User: The target is Universal stress protein UspA and related nucleotide-binding proteins.

Target sequence: MNAKSKTEWSEPMPDNPAPKAPPARKRKFLVIADGSEEATKALHFAALRAAHTGGAVTLLAVLSPADFQHWLGVENIMREEARAEAEHVLHKLAAQAYDHCGVQAELIVREGKLREQMAQLISEDPDIAVMVLGAGTSKEGPGPLVSSIASDAAGGFGIPVTIVPGDLSDEQIDLLA

Starting minibinder: SRREDIRKMERILERIKGTGVSERRARSVLRKLIARIAAGDDGAEFLLNKALKLAETDPERAGRFVKRLIRHLQ

Predicted starting complex, target first:
């Protein structure tokens, strides 16, 4: 819950709110919006954590160039289609997080390989303090990103990772976050 | 065939009614695609088929896609 939400919701949106002393840095919870159901559980958890800590949520969607590489004229249209759809999805998710938790999410769309773009964003923004991922619960396993992190002894992304089981109910998440 | 492509266009237009896309502009851009298909443009055929698939599964997204075609092709 944002302690400063009273009269400021209409004012500080276009520019950064003035920082409060003594914390100079706002903790951001990074969530990957990949269209999966478990990603919505991760967002729900992250938004509650951000609300409880006075932090923020960063939503990242990563577009794969393979999804729009075609003829030159078709590639450009399909790239813009993919970006517009990602932005549409991010706006809907951000509205849900705001409605449920009062948290205003930062929305980011990147193009490239998922892990590389995640690492680049984390390196660019030192306020990103925690990454929150949803784990699939099918017999196919928790998903390729979670599996990669679990098996990667190279230290991951240099920030803590919270893994939220995709089969948790919203009510369970409300109690745990 | 052109007759088949015209049927695709009419189906798309029917499905995107009420999505906020101008019917006149949507029809114009889809006719441009059909003309380009007749001239052998495989990219135009891809775009028409994509619009049809979206129209059948997600009309709101189809409307947004057709608006993008209007912006890029007119």
């Amino acid at each position: 819950m944002n302690a400063k939400s009273k009269t400021e919701w209409s004012e500080p949106m276009p520019d950064n709110p003035a920082p409060k002393a003594p914390p100079a840095r706002k903790r951001k919870f990074l969530v990957i919006a990949d269209g999966s159901e478990e990603a919505t559980k991760a967002l729900h958890f992250a938004a509650l954590r951000a609300a409880h800590t006075g932090g923020a949520v960063t939503l990242l969607a990563v577009l794969s160039p393979a999804d729009f590489q075609h003829w030159l004229g078709v590639e450009n249209i399909m790239r813009e289609e993919a970006r517009a759809e990602a932005e549409h999805v991010l706006h809907k998710l951000a509205a849900q997080a705001y409605d449920h938790c009062g948290v205003q999410a930062e929305l980011i769309v990147r193009e490239g390989k998922l892990r590389e773009q995640m690492a680049q964003l984390i390196s660019e923004d030192p306020d990103i303090a925690v990454m929150v991922l949803g784990a699939g619960t099918s017999k196919e396993g928790p998903g390729p990103l979670v599996s990669s992190i679990a098996s990667d002894a190279a230290g991951g992304f240099g920030i803590p990772v919270t893994i939220v089981p995709g089969d948790l109910s919203d009510e369970q998440i409300d109690l745990l976050a | 065939s052109r007759r088949e492509d015209i049927r695709k266009m009419e189906r798309i237009l029917e499905r995107i009614k009420g999505t906020g896309v101008s019917e006149r502009r949507a029809r114009s851009v889809l006719r441009k695609l059909i003309a380009r298909i007749a001239a052998g443009d495989d990219g135009a055929e891809f775009l028409l088929n994509k619009a049809l698939k979206l129209a059948e599964t997600d009309p709101e997204r189809a409307g947004r896609f057709v608006k993008r075609l209007i912006r890029h092709l007119q």

All structures and changes in binding here come from prediction, not measurement. In the first round, what does R64Q do to the binder?

Model: R64Q ranks worse than the starting design, which remains the parent, the best design so far. In the binder's fourth helix, R64 forms a salt bridge with target E85 and lies against target H88. Glutamine gives up the charge, which may matter, but the variant has no reliable bound model to confirm it.

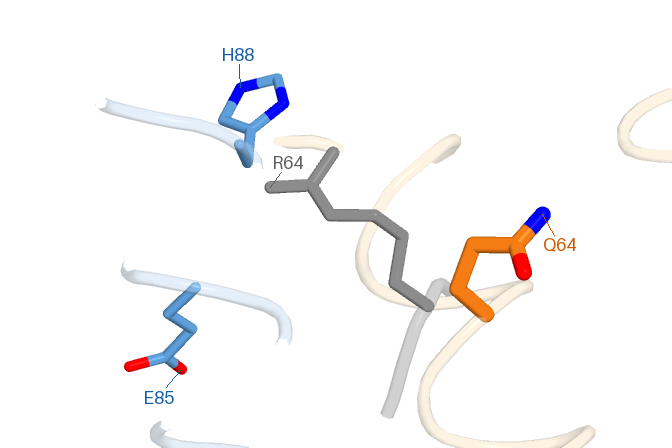
R64Q beside target E85 and H88, with the old side chain gray, the new one orange and target residues blue. The close-ups each come from a single predicted structure, whose polar contacts are dashed; the text counts only contacts that most of the models share.

User: What about R61G, in the same helix?

Model: Computed binding goes down sharply. The parent's R61 makes salt bridges with both E81 and E85 of the target, and the glycine variant cannot be placed with confidence. Removing the side chain probably costs both bridges and may also loosen the helix.

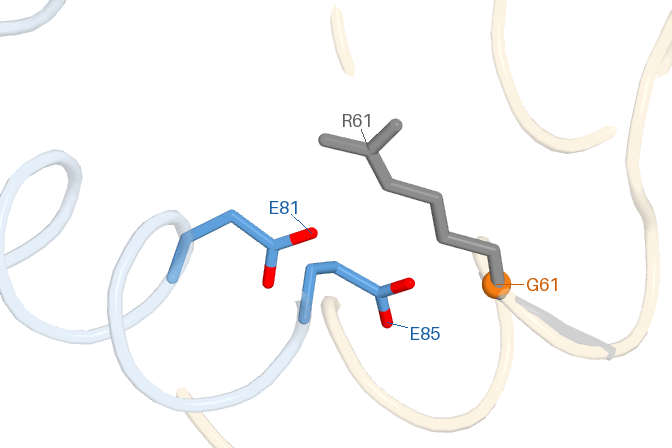
R61G laid onto the parent's pose, with target E81 and E85.

User: And R61Y?

Model: This variant is expected to be a weaker binder. Its position on the target is uncertain, but tyrosine's bulk and hydroxyl seem not to replace a positive charge between two glutamates.

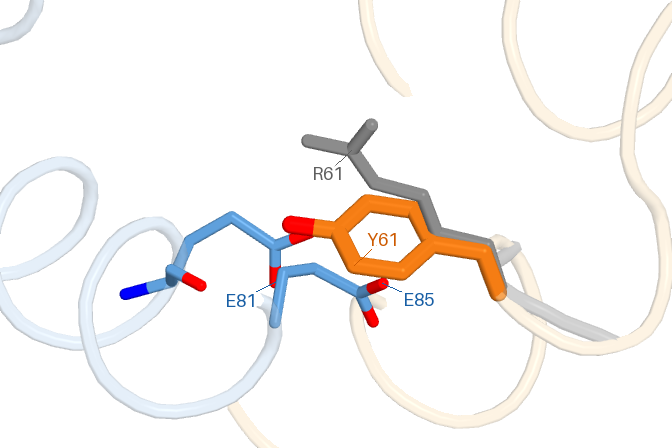
R61Y superimposed on the parent's pose, near target E81 and E85.

User: How does D42Q fare?

Model: It ranks about the same, so the parent stays. In the binder's third helix, D42 only grazes W71 in a target loop, and glutamine just brushes neighboring L72. Neither side chain appears to contribute much.

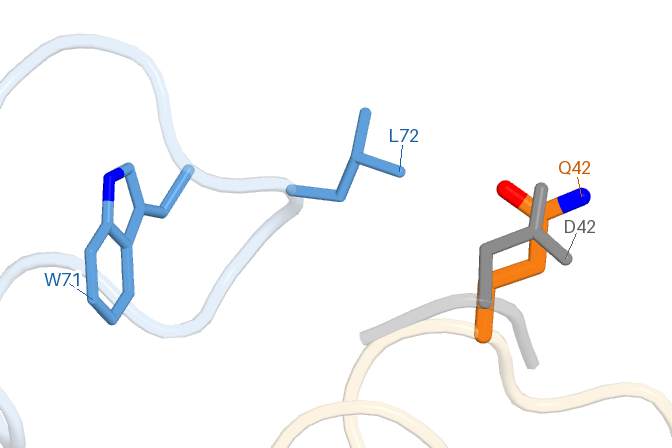
D42Q with target W71 and L72.

User: What happens with H72Y?

Model: Computed binding is essentially unchanged, and the mutation is not kept. Binder H72 rests against target I77 and E80 and hydrogen bonds to E80. Tyrosine retains only the I77 contact, while binder R64 gains a hydrogen bond to target H88, possibly offsetting the loss.

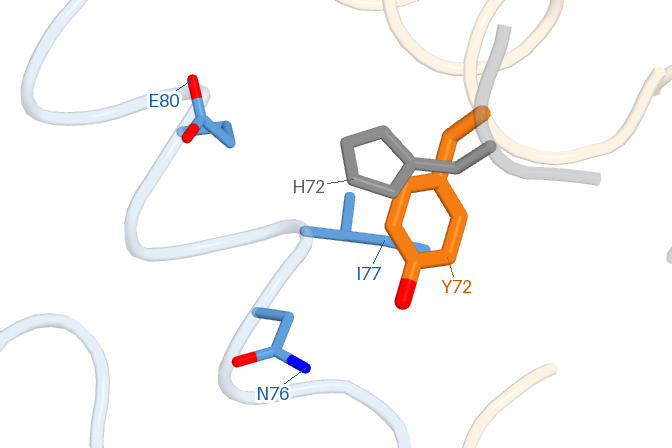
H72Y with target N76, I77 and E80.

User: What does R61E do?

Model: The modelled interface deteriorates severely, and no dependable binding arrangement emerges. The mutation puts a negative charge where arginine pairs with target E81 and E85, so attraction probably turns into repulsion.

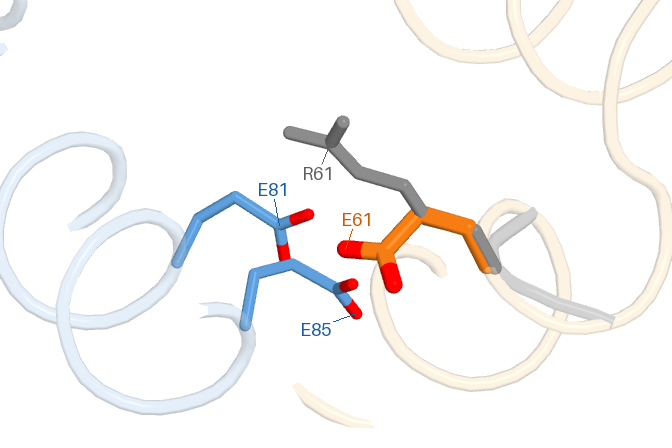
R61E overlaid on the parent's pose, beside target E81 and E85.

User: And L47P, in the third helix?

Model: L47P ranks far worse. Leucine sits against the hydrophobic target residues V74 and I77, whereas the proline variant has no convincing fit. Proline lacks the backbone hydrogen bond donor a helix needs, so it may distort the helix as well as remove that packing.

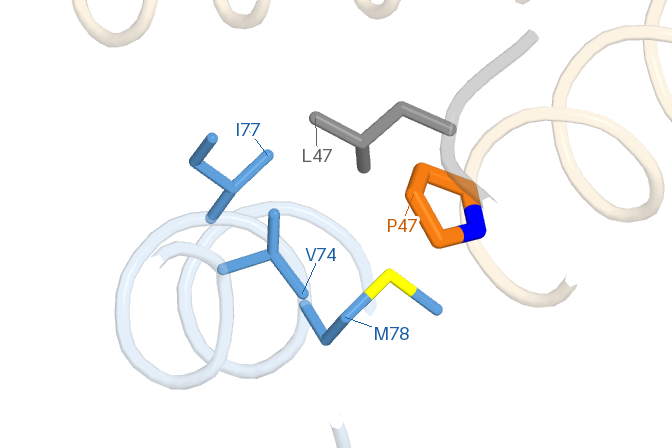
L47P with target V74, I77 and M78.

User: How does R64L compare with the parent?

Model: The two rank about level, and the parent is retained. Leucine loses arginine's contacts with target E85 and H88, and binder F65 leaves target M78. However, binder K50 now lies against target E81 and pairs with E85, while binder R61 reaches target H88. Neighbors can apparently cover for R64, so its charge is not essential. The contacts do not explain why glutamine fares worse than leucine.

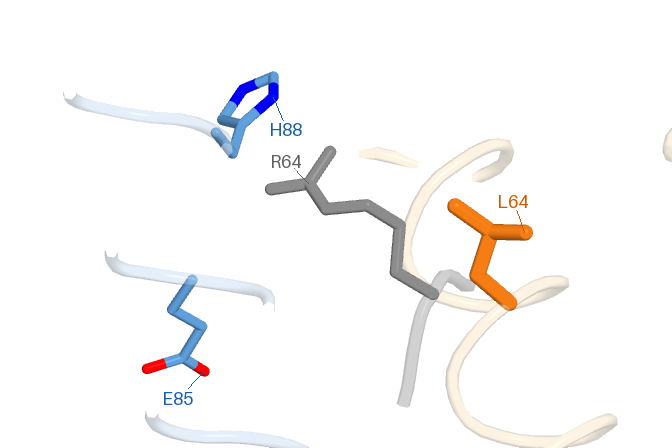
R64L with target E85 and H88.

User: What comes of H72R?

Model: Computed binding goes down. Arginine might seem a natural partner for target E80, to which histidine hydrogen bonds, but no trustworthy complex is predicted. Since tyrosine is tolerated, a ring against target I77 may suit this position better than a long, charged chain.

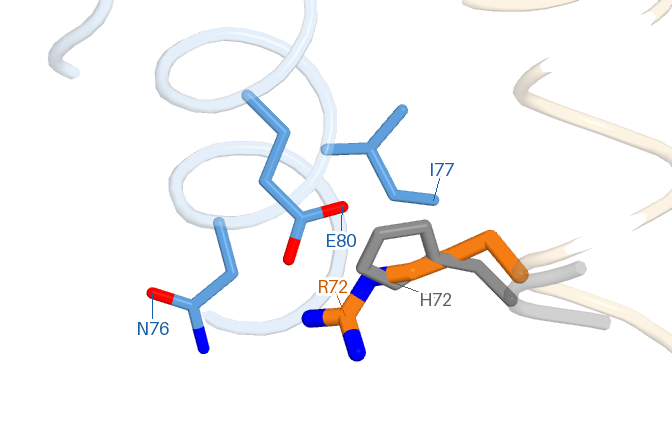
H72R with target N76, I77 and E80.

User: What about R68I?

Model: The modelled interface improves greatly, and R68I becomes the parent. In the fourth helix, R68 lies against target I77, E80 and E81 and forms a salt bridge with E81. Isoleucine touches just E80 and E81. Binder K50 takes up packing and a salt bridge with E81, while binder F65 loses contact with target M78. A compact hydrophobic side chain plausibly fits the glutamates' carbon stems well, leaving the lysine to pair with the charge.

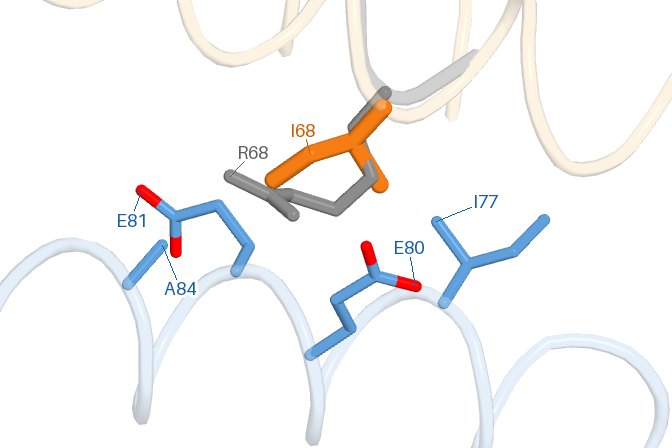
R68I with target I77, E80, E81 and A84.

User: On this parent, what does R61V do?

Model: It is expected to be a much weaker binder, and its placement is unresolved. Short, uncharged valine cannot reproduce the salt bridges from R61 to target E81 and E85. A kind of swap that suits binder position 68 evidently does not transfer to 61.

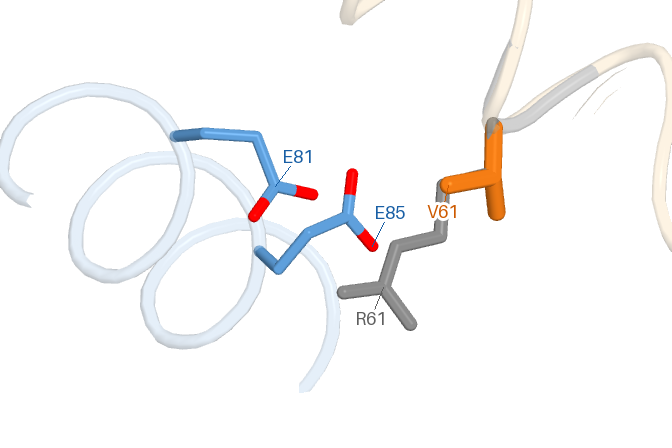
R61V laid onto the parent's pose, with target E81 and E85.

User: And R61Y, now with I68 present?

Model: It ranks lower than the parent. This time tyrosine has a defined place, resting against target E81 and E85 and hydrogen bonding to E81, but both of arginine's salt bridges are gone. Binder L73 gains contact with target I77, and binder K50 stops packing against E81. The new contacts seem too little to repay the lost charge pairing.

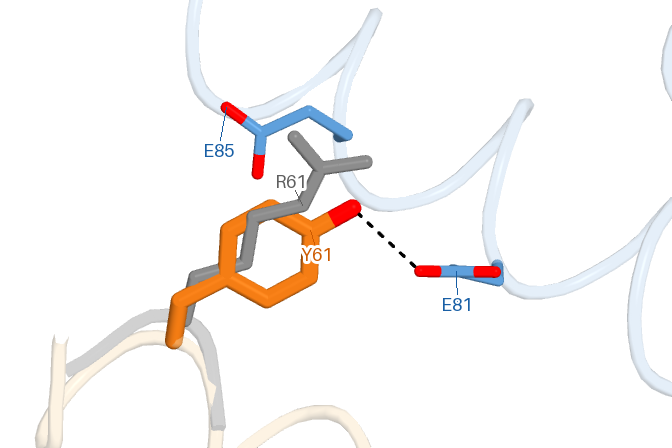
R61Y with target E81 and E85.

User: How does F65N turn out?

Model: Computed binding drops steeply. The parent's F65, in the fourth helix, lies against target E81, and the asparagine variant finds no clear binding position. That single contact hardly explains so large an effect. The ring may also support the binder's own fold in a way a small polar side chain cannot.

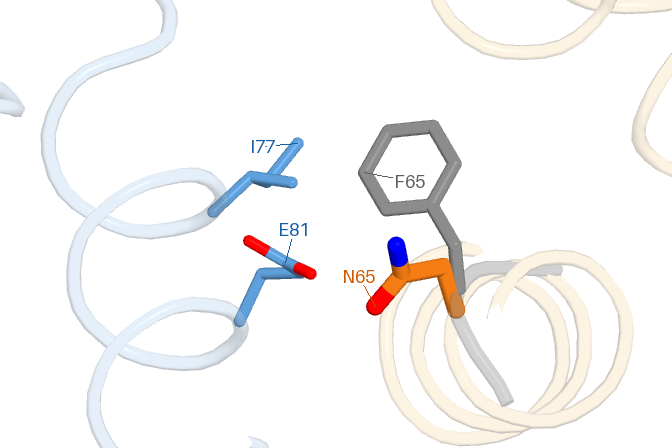
F65N superimposed on the parent's pose, near target I77 and E81.

User: What does R61E do in this background?

Model: It again ranks far worse, with no credible bound model. As before, the likely cause is a negative charge facing target E81 and E85 in place of two salt bridges.

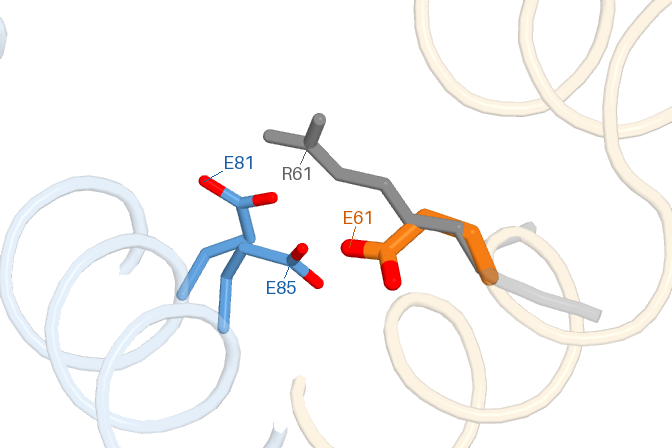
R61E with target E81 and E85.

User: What about K50Y?

Model: K50Y is expected to be a stronger binder, making R68I+K50Y the parent. From the third helix, lysine contacts target M78 and E81 and forms a salt bridge with E81. Tyrosine keeps both contacts and trades the bridge for a hydrogen bond, while binder F65 gains packing against target I77 and M78. The ring probably helps cover this hydrophobic patch while its hydroxyl still gives the glutamate a partner.

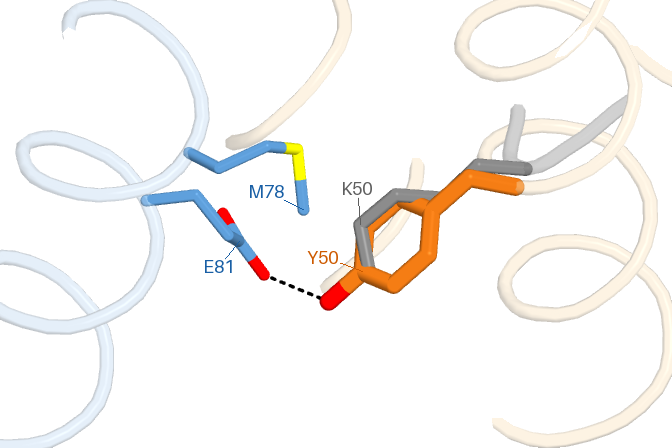
K50Y with target M78 and E81.

User: And A35D?

Model: Computed binding holds about steady, and the mutation is not carried forward. Position 35 is in the binder's second helix, where neither alanine nor aspartate makes lasting contact with the target.

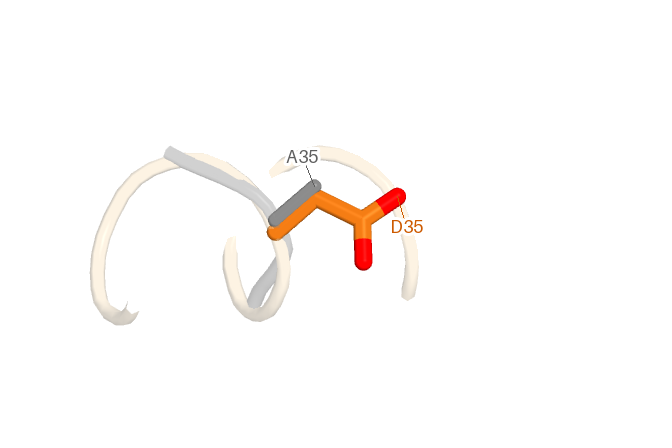
A35D, with no target residue near enough to draw.

User: What happens with I68R, restoring the arginine?

Model: The modelled interface deteriorates, so I68 stays. Arginine contacts target I77, E80 and E81 and bridges to both glutamates, and binder H72 gains packing against E80. Yet binder Y50 loses its hydrogen bond and packing with E81, and binder F65 loses I77. Arginine seems to compete with its neighbors for the same surface, so added salt bridges need not make a better design.

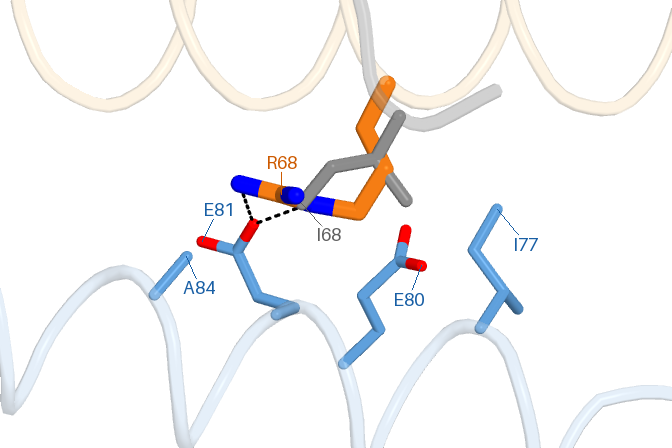
I68R with target I77, E80, E81 and A84.

User: Which design ranks highest overall?

Model: R68I+K50Y does. It ranks far better than the start, and its interface is predicted with confidence.

Its sequence: SRREDIRKMERILERIKGTGVSERRARSVLRKLIARIAAGDDGAEFLLNYALKLAETDPERAGRFVKILIRHLQ

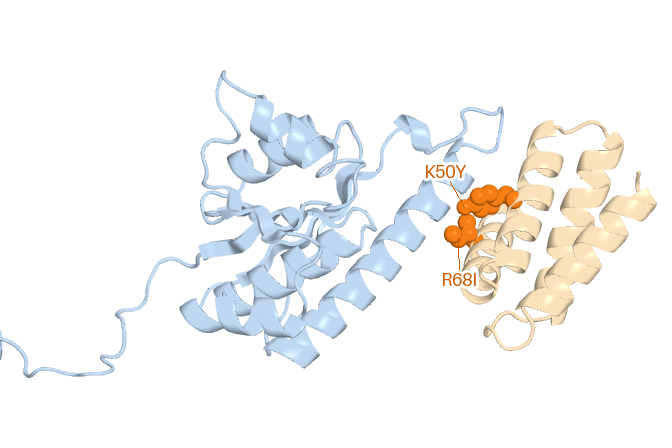
The whole final complex, with the target pale blue, the binder pale orange and the R68I+K50Y side chains as orange spheres.

User: What does this target want from a binder?

Model: The predictions favor a hydrophobic center flanked by positive charges. Binder F46, L47, F65 and L69 together cover target W71, V74, I77 and M78. Beside them, tyrosine is preferred to lysine at binder position 50, at least with I68 present, and isoleucine to arginine at 68, even though both face glutamate.

Among the charges, binder R61 is the clearest preference, pairing with target E81 and E85 and outranking every replacement tried. Binder R64 also pairs with E85, though leucine is tolerated there, and binder R71 pairs with target E80 but is untested. At binder position 72, histidine and tyrosine serve about equally against target I77.

The predictions argue against removing or reversing the charge at binder position 61, and against proline at 47, glutamine at 64, asparagine at 65 and arginine at 68 or 72. Acidic as this target helix is, they favor positive charge only at particular positions along it.